Engineer: Which surface of the target does this nanobody cover?

Analyst: A helical stretch and neighbouring loops of DNA-deoxyinosine glycosylase from a Clostridiales bacterium. The structures are predictions, and every verdict on binding is computed from them rather than measured.

Engineer: Here is the target: MGFAPVYDENSKILILGSFPSVKSREISFYYGNKQNRFWKTVCACFNVSVPETTVGKIEFLLNRRIALWDIVAKCKVKGSADSSIEVLETADLSMIFDTAKIEKVLLNGGLAYKLFEKAYGEYCLDKGIEYKKLSSTSPANPRFSKEEWEKELNDLR

And the starting nanobody: QVQLQESGGGLVQAGGSLRLSCAASGSGFSVVKFGWYRQAPGKLRELVAAIYGEGNTKYADSVKGRFTISRDNAKNTVYLQMNSLKAEDTAVYYCNAMVYQGGSLTNYWGQGTQVTVSS

The two are predicted to dock like this:
Amino acid sequence: MGFAPVYDENSKILILGSFPSVKSREISFYYGNKQNRFWKTVCACFNVSVPETTVGKIEFLLNRRIALWDIVAKCKVKGSADSSIEVLETADLSMIFDTAKIEKVLLNGGLAYKLFEKAYGEYCLDKGIEYKKLSSTSPANPRFSKEEWEKELNDLR
Amino acid sequence: QVQLQESGGGLVQAGGSLRLSCAASGSGFSVVKFGWYRQAPGKLRELVAAIYGEGNTKYADSVKGRFTISRDNAKNTVYLQMNSLKAEDTAVYYCNAMVYQGGSLTNYWGQGTQVTVSS
């Protein structure tokens, strides 16, 4: 249902969303809705243009030591609408944590944060891994703060 | 599917040089990152050098200044120029390619080529 993670052994910061939007699933890559602020915001932190291709976006993330995934691995539609999503399983992040020395996890929005803290809060405390909720990059979020994102990504500059 | 073919390994005296090559073949893929890894007897496999599609590189501290990774995108080939070789560089060297294909990232590995540095 979701996308494969983007990461390698060089990754330092992990960014997690909750689950791909309908438009992202239609385009088959993360944050594919052009109105979503994720790509514009993250790329601007490094003074680069948003790459036009999926491969270019993957190369950007890896080169800048950013891992990317979603915390929801499986979900179920309750009722007749996609908005009635029940989370059945969170992603197994051990594949990333065992491969890369992740120092910080950035949660794109409240749902991602809630699910991550429940599943991995104690793990992060035990390993000294910092994690923080950031304002959702969704175009539906009127309280998006570009400055919040820039602050947390500054360590990668 | 992607196949990797390594070449250029062998026996060399300390202080000498070798150039490793690895060609990626197949259809319908893009190589996001090439890497050279090595494994000495009794040790874990370790990254030696990596090169990304935009040309950025990373090196292990133990080889920095002596080894140079490069790639030829037209040939889907990665090279490792190894200069000032030391006995400690003796290992099996593996080519790795991180490939984006069909919505997934997949790591492919070569069979390995032996590099032996004699004193």
């Amino acid at each position: 249902m979701g996308f494969a993670p983007v990461y390698d052994e060089n990754s330092k910061i992990l960014i997690l969303g909750s689950f791909p939007s309908v438009k992202s699933r239609e385009i088959s890559f993360y944050y594919g809705n052009k109105q979503n602020r994720f790509w514009k915001t993250v790329c601007a932190c490094f003074n680069v243009s948003v790459p036009e291709t999926t491969v270019g976006k993957i190369e950007f993330l890896l080169n800048r030591r950013i891992a990317l995934w979603d915390i929801v691995a499986k979900c179920k539609v309750k009722g007749s609408a996609d908005s009635s999503i029940e989370v059945l399983e969170t992603a197994d992040l051990s594949m990333i944590f065992d491969t890369a020395k992740i120092e910080k996890v950035l949660l794109n929005g409240g749902l991602a944060y809630k699910l991550f803290e429940k599943a991995y809060g104690e793990y992060c405390l035990d390993k000294g891994i910092e994690y923080k909720k950031l304002s959702s990059t969704s175009p539906a979020n009127p309280r998006f703060s570009k400055e919040e994102w820039e602050k947390e990504l500054n360590d990668l500059r | 599917q992607v196949q990797l073919q390594e070449s250029g390994g062998g026996l060399v005296q300390a202080g000498g040089s070798l150039r490793l090559s690895c060609a990626a073949s197949g259809s319908g893929f893009s190589v996001v990152k090439f890497g050279w890894y090595r494994q000495a007897p009794g040790k874990l496999r370790e990254l030696v050098a990596a090169i990304y599609g935009e040309g950025n590189t990373k090196y292990a501290d133990s080889v920095k200044g002596r080894f140079t990774i490069s790639r030829d995108n037209a040939k889907n080939t990665v090279y490792l120029q190894m200069n000032s070789l030391k006995a400690e560089d003796t290992a099996v060297y593996y080519c790795n390619a991180m490939v984006y294909q069909g919505g997934s990232l997949t790591n492919y590995w070569g069979q390995g080529t032996q590099v032996t540095v004699s004193s």

Numbering runs sequentially along each chain, with no antibody scheme. How is the site laid out?

Analyst: The target's helical part presents hydrophobic Val55, Ile58 and Leu62 among polar Thr54, Glu59, Asn63 and Arg64. Its loops contribute Ala4 through Asn10, including acidic Asp8 and Glu9, plus Ser28 and Phe29.

Engineer: Take the starting design as the baseline. Are Ser30 to Thr and Gly53 to Gln worth making in the binder?

Analyst: Probably not; binding is predicted to fall sharply. Ser30 in CDR1 rests against the target's Val55, and Gly53 in CDR2 grazes its Glu59. The mutant has no reliable docked position. Both mutations add bulk where space may be short, but either could be responsible.

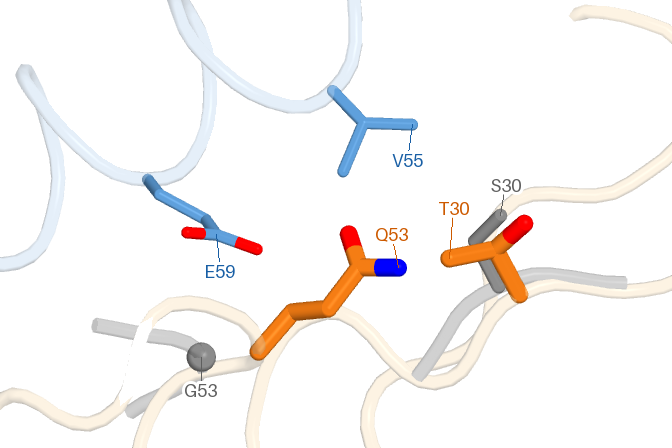
Gly53 to Gln and Ser30 to Thr near the target's Val55 and Glu59, with old side chains gray, new ones orange and target residues blue. Throughout, dashed lines are the polar contacts of just the one model drawn; the discussion ignores those that don't recur across predictions.

Engineer: Would Tyr52 to Glu with Lys58 to Ser, both in CDR2, tighten or loosen the grip?

Analyst: Loosen it greatly, by prediction, leaving the binding mode uncertain. Tyr52 hydrogen-bonds to the target's Asp8 and packs against its Leu62, while the binder's Lys58 lies against target Asn10. Glutamate would replace the ring with a negative charge beside an acid, a plausible problem that this pair doesn't isolate.

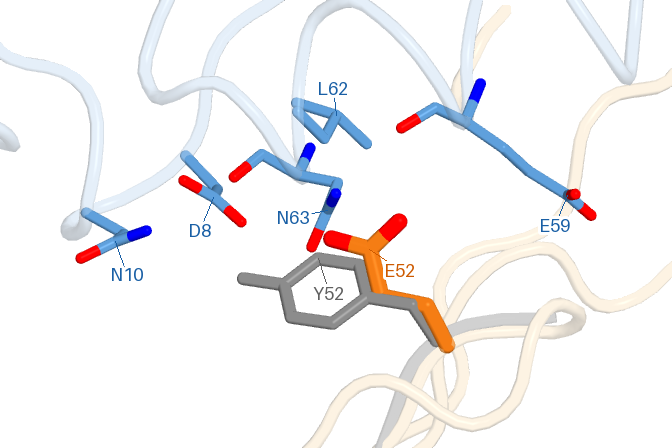
Tyr52 to Glu, overlaid on the baseline pose, near the target's Asp8, Leu62 and Asn63.

Engineer: Is the mutant with Glu54 to Tyr and Met98 to Gly an improvement?

Analyst: No, a large predicted regression, with no dependable complex. The binder's Glu54 hydrogen-bonds to the target's Asn63, though it sits near the like-charged Glu59. Met98 in CDR3 packs against target Leu62. Losing that packing and making the loop more flexible may outweigh any relief from repulsion.

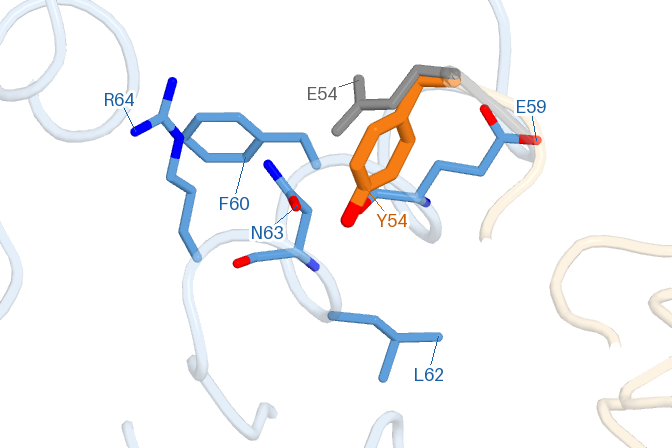
Glu54 to Tyr, overlaid on the baseline pose, near the target's Glu59 and Asn63.

Engineer: Is Tyr100 to Leu tolerated without loss of affinity?

Analyst: No, affinity is predicted to drop, and the docking becomes uncertain. This CDR3 ring lies across the target's Thr54, Val55 and Ile58. Leucine is hydrophobic too, so the patch seems to need the reach or flat face of the ring.

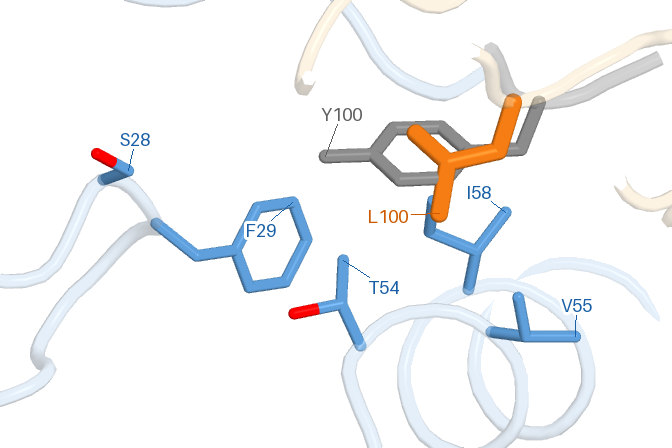
Tyr100 to Leu beside the target's Thr54, Val55 and Ile58.

Engineer: What about Asn56 to Tyr with Lys58 to Ser? Worth it?

Analyst: Probably, yes; a gain in binding is predicted. In CDR2, Tyr56 gives up the asparagine's hydrogen bond to target Asn63 but still packs against it, and Ser58 only brushes target Asn10. The binder's Tyr52 also gains packing against Asp8 and Asn63 on the target. Broader aromatic coverage may help, as may removing a lysine near target Arg65. Both mutations enter the baseline.

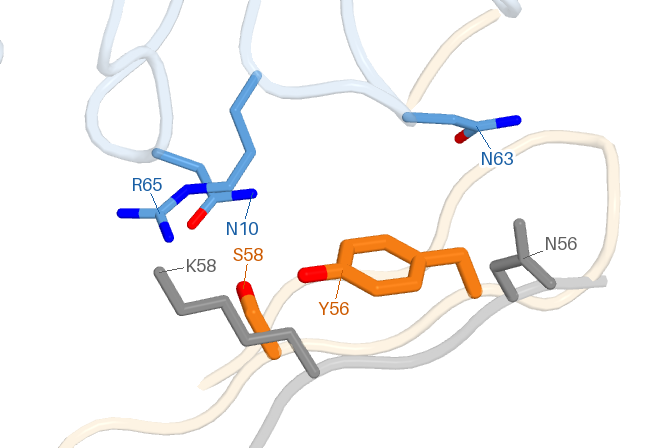
Asn56 to Tyr and Lys58 to Ser near the target's Asn10, Asn63 and Arg65.

Engineer: Do Ser30 to Ile and Tyr100 to Gln tighten or loosen the hold?

Analyst: They are expected to loosen it severely, and no convincing pose emerges. Isoleucine could crowd the target's Val55, where serine fits. Glutamine puts a flexible polar group where the ring covers target Thr54, Val55 and Ile58.

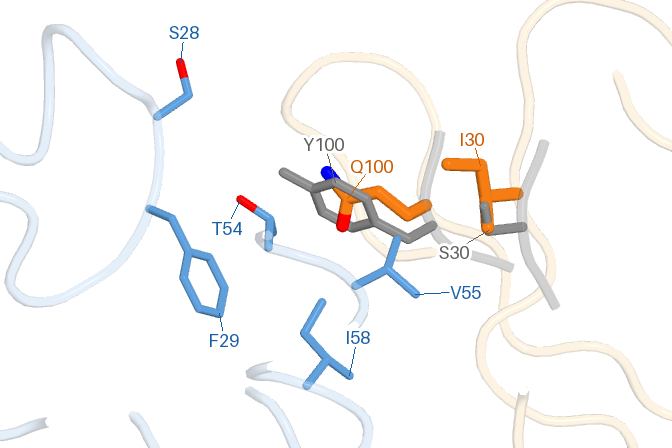
Tyr100 to Gln and Ser30 to Ile around the target's Thr54, Val55 and Ile58.

Engineer: Does Ser58 to Thr with Met98 to Val improve binding?

Analyst: No, the prediction is a major regression, with the nanobody's placement unresolved. In this baseline, Ser58 just reaches the target's Asn10, and Met98 lightly touches its Tyr7, Asp8 and Leu62. Such faint contacts don't explain the loss. Both replacements branch close to the backbone, which might disturb the loops.

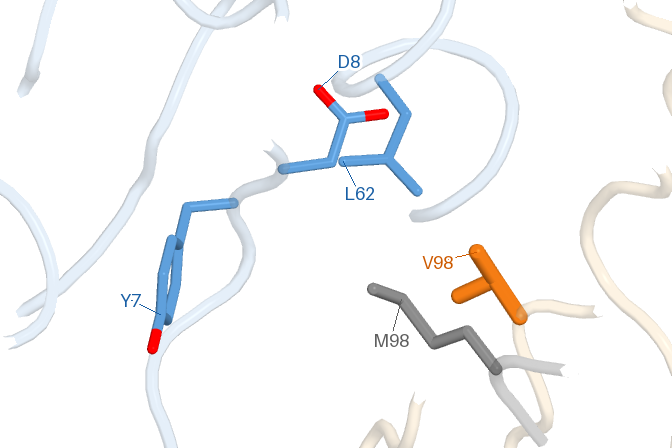
Met98 to Val near the target's Tyr7, Asp8 and Leu62.

Engineer: Can the binder take Glu54 to Gly and Tyr100 to Arg without losing affinity?

Analyst: No, a large loss is predicted, with no trustworthy binding mode. Glu54 now only skims the target's Asn63, though glycine could slacken CDR2. Arginine brings a charge to the largely hydrophobic patch of target Thr54, Val55 and Ile58. Like leucine and glutamine, it lacks the aromatic ring.

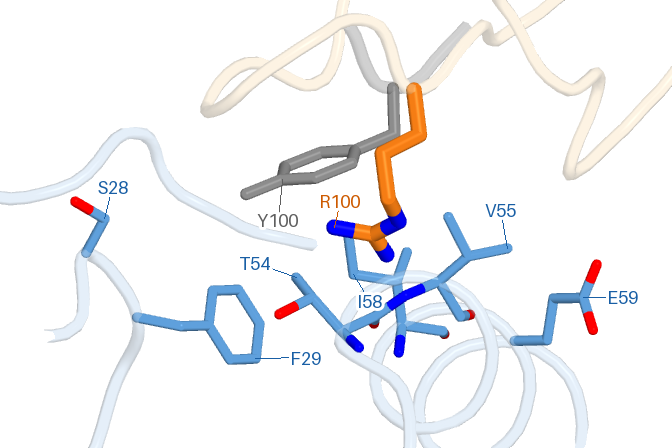
Tyr100 to Arg, overlaid on the baseline pose, near the target's Thr54, Val55 and Ile58.

Engineer: I'm thinking about Ser30 to Thr with Leu105 to Asn. Worth it?

Analyst: Probably not; predicted binding falls steeply, and the complex is poorly defined. Leu105 in CDR3 nestles against the target's Val6 and Ile58, hydrophobic partners ill suited to an amide. But threonine in place of Ser30, beside target Val55, also features in an earlier poor mutant, so the blame may be shared.

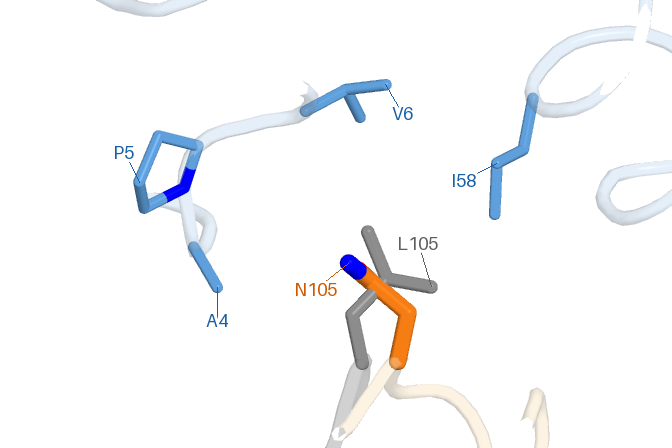
Leu105 to Asn near the target's Val6 and Ile58.

Engineer: Would Val31 to Ile tighten or loosen the grip?

Analyst: Neither, likely; predicted binding is about the same. Both side chains at this CDR1 position make only glancing contact with the target's Glu59, so the extra carbon seems to find nothing useful. The baseline keeps valine.

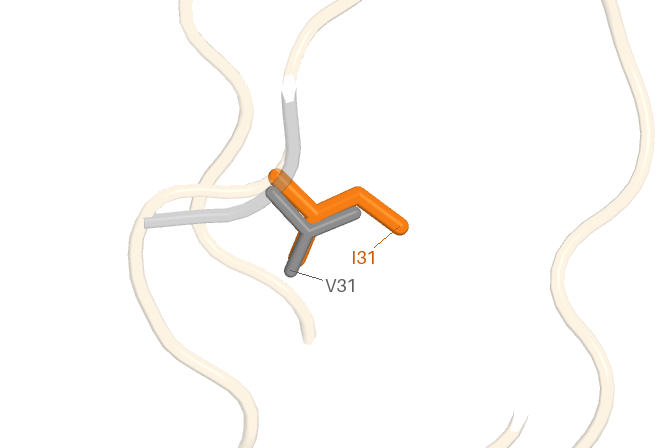
Val31 to Ile, with no target residue close enough to be drawn.

Engineer: Do Lys33 to Arg and Ser104 to Arg make a better binder?

Analyst: Yes, an improvement is predicted. Arg33 in CDR1 keeps the lysine's salt bridges to the target's Asp8 and Glu9 and its packing against Asp8. Position 104 in CDR3 has no stable target contact before or after. Arginine's broad charged group may suit the paired acids better, but the contacts don't establish that or tell the mutations apart. Both are carried forward.

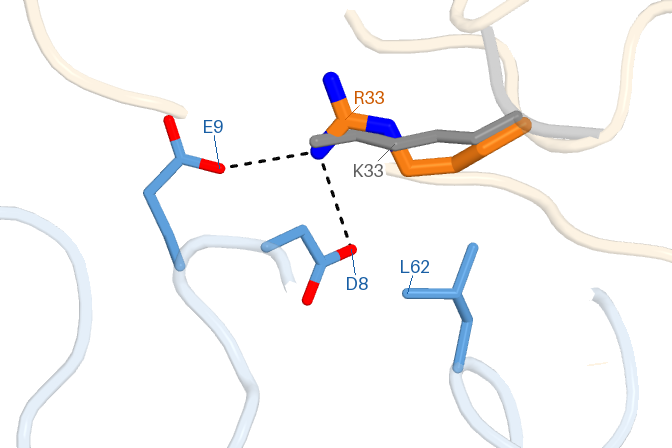
Lys33 to Arg beside the target's Asp8, Glu9 and Leu62.

Engineer: Is Ser58 back to Lys, together with Leu105 to Met, tolerated?

Analyst: No, much affinity is predicted to be lost. The binder's Ser58 now hydrogen-bonds to target Asn10. Lysine keeps that bond and adds packing, but brings its charge close to target Arg65. Met105 retains the leucine's contact with target Ile58 and loses Val6. Repulsion and thinner packing could both contribute.

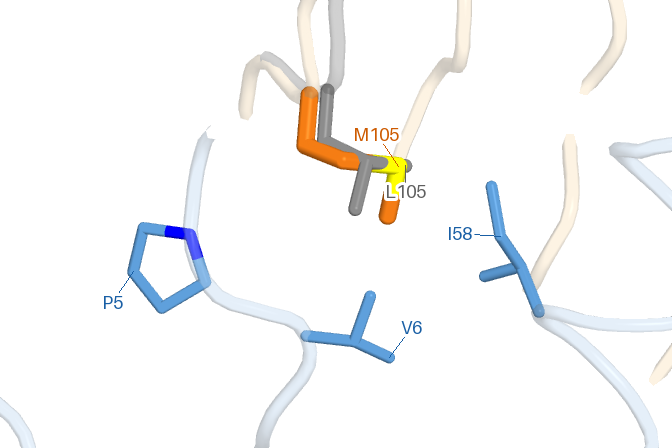
Leu105 to Met near the target's Pro5, Val6 and Ile58.

Engineer: Would Val31 to Tyr with Arg33 to Tyr be worthwhile?

Analyst: Probably not; a steep fall is predicted, with no credible docking. Val31 hardly meets the target's Glu59, whereas Arg33 forms salt bridges with its Asp8 and Glu9. Tyrosine cannot supply that charge, which is the likelier problem, although the ring at binder position 31 may also hurt.

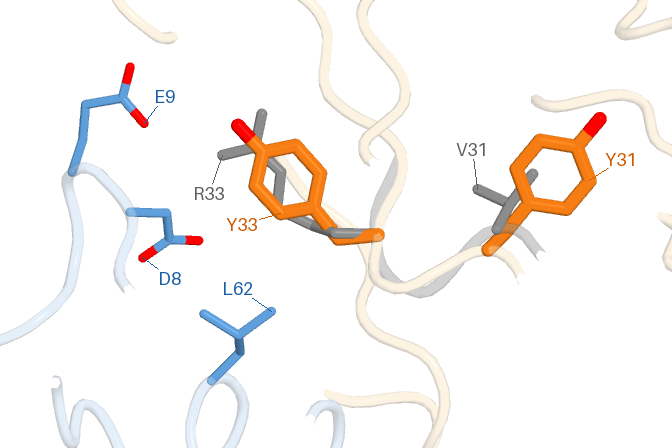
Arg33 to Tyr and Val31 to Tyr, overlaid on the baseline pose, with the target's Asp8, Glu9 and Leu62.

Engineer: And Val32 to Arg with Arg33 to Asn: tighter or looser?

Analyst: Far looser, by prediction, and the orientation is uncertain. Val32 packs against the target's Ile58 and Glu59, a spot that may be too snug for arginine. Neutral Asn33 cannot form the salt bridges to target Asp8 and Glu9. Moving the charge along by one residue doesn't seem to substitute.

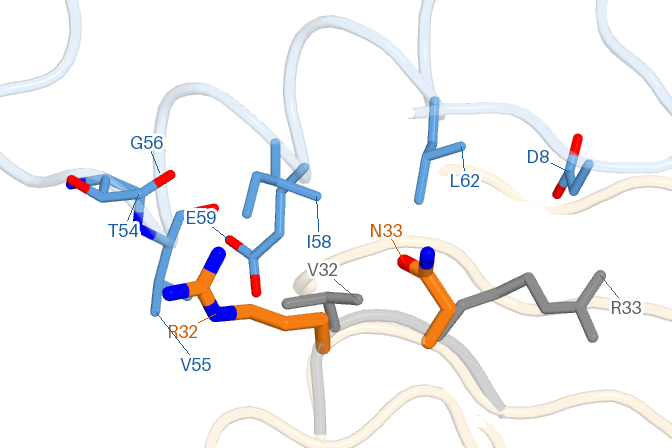
Val32 to Arg and Arg33 to Asn, overlaid on the baseline pose, near the target's Asp8, Ile58 and Glu59.

Engineer: Does Gly53 to Pro represent an improvement?

Analyst: No, a large regression is predicted. The glycine's backbone hydrogen-bonds to target Asn63; proline instead presses against target Glu59. The binder's Glu54 ends up near that same acid, and its Tyr52 loses a hydrogen bond to target Asn10. This suggests CDR2 needs glycine's small size or backbone freedom, consistent with the earlier glutamine mutant.

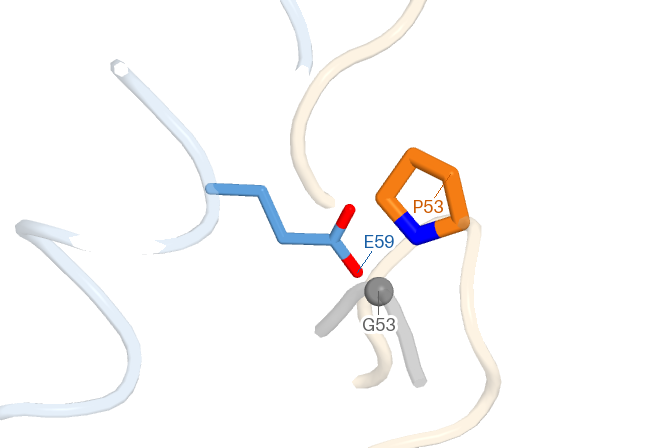
Gly53 to Pro beside the target's Glu59.

Engineer: Is Thr106 to Val tolerated without loss of affinity?

Analyst: Yes, and predicted affinity even improves. Neither residue at this CDR3 position touches the target consistently, so contacts don't explain it. Swapping a hydroxyl for a methyl might steady the loop carrying the binder's Tyr100 and Leu105. Val106 joins the baseline.

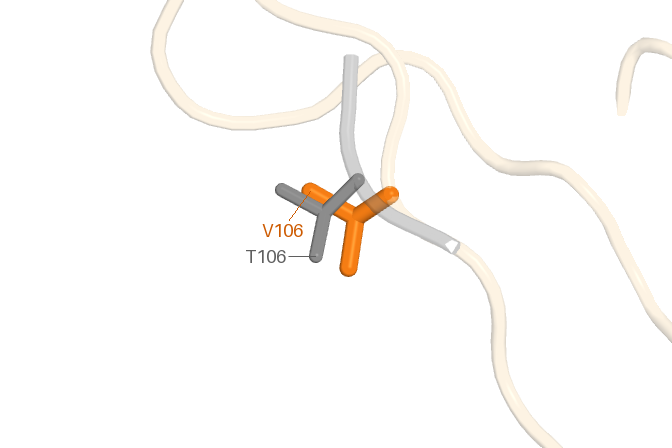
Thr106 to Val, with no target residue close enough to be drawn.

Engineer: Is Tyr52 to Lys worth making?

Analyst: Probably not; binding is predicted to fall. Tyrosine hydrogen-bonds to the target's Asp8 and packs against its Leu62 and Asn63. Lysine makes a salt bridge to Asp8, touches Leu62 and hydrogen-bonds to its backbone, but loses the Asn63 packing. The binder's Gly53 gains a backbone bond to Asn63, while its Tyr56 slips off target Arg64. The ring's shape appears to be worth more than the new polar contacts.

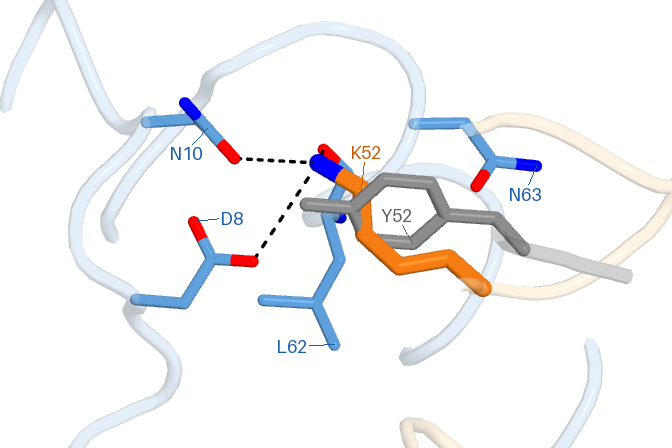
Tyr52 to Lys among the target's Asp8, Asn10, Leu62 and Asn63.

Engineer: Would Val32 to Met with Arg104 to Tyr tighten or loosen the grip?

Analyst: Loosen it, according to the prediction. Val32 packs against the target's Ile58, Glu59 and Leu62; methionine keeps only Ile58 and reaches Val55. Tyr104 settles against target Ala4, which arginine merely grazes. Elsewhere, the binder's Tyr56 loses its hydrogen bond and packing with target Arg64, and its Tyr100 loses target Val55. The longer methionine may shift the interface, though it isn't tested alone.

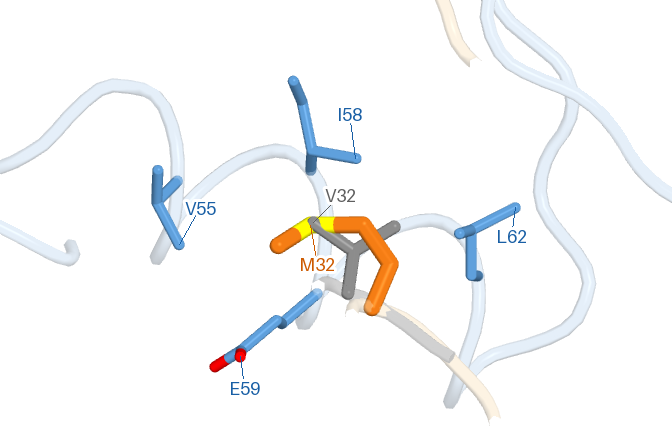
Val32 to Met beside the target's Val55, Ile58, Glu59 and Leu62.

Engineer: Which design comes out best overall?

Analyst: The one carrying Lys33 to Arg, Asn56 to Tyr, Lys58 to Ser, Ser104 to Arg and Thr106 to Val. It is predicted to bind far better than the start, with a confidently modelled interface.

Its sequence is: QVQLQESGGGLVQAGGSLRLSCAASGSGFSVVRFGWYRQAPGKLRELVAAIYGEGYTSYADSVKGRFTISRDNAKNTVYLQMNSLKAEDTAVYYCNAMVYQGGRLVNYWGQGTQVTVSS

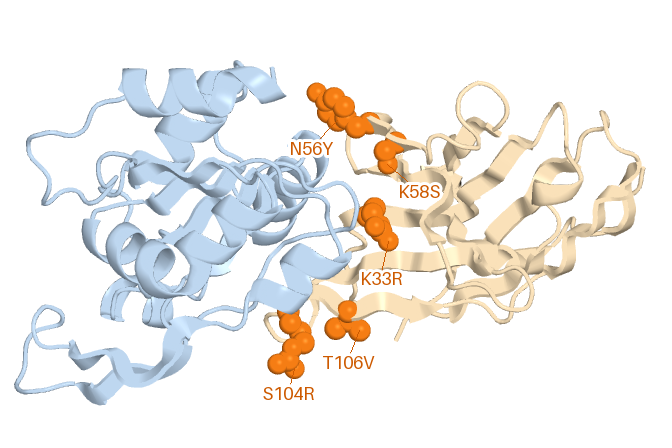
The whole final complex, with the target pale blue, the binder pale orange and side chains that differ from the start as orange spheres.

Engineer: So what does this target want from a binder?

Analyst: The predictions favor a positive charge facing the target's Asp8 and Glu9, supplied by the binder's Arg33, with framework Tyr37 and Leu47 also meeting Glu9. They favor aromatic rings along the helical face: binder Tyr100 over target Thr54, Val55 and Ile58, Tyr52 between Asp8, Leu62 and Asn63, and Tyr56 against Asn63 and Arg64. The binder's compact Val32 and Leu105 complete the hydrophobic packing around target Ile58. Small residues appear to suit binder positions 30, 53 and 58, and valine helps at 106 without a steady contact.

The predictions argue against replacing Tyr52 or Tyr100 with non-aromatic residues, or putting proline at binder position 53. On weaker evidence from paired mutations, they also discourage removing the charge at 33, enlarging 30 or 32, replacing Met98 or Leu105, and placing a positive charge near the target's Arg65.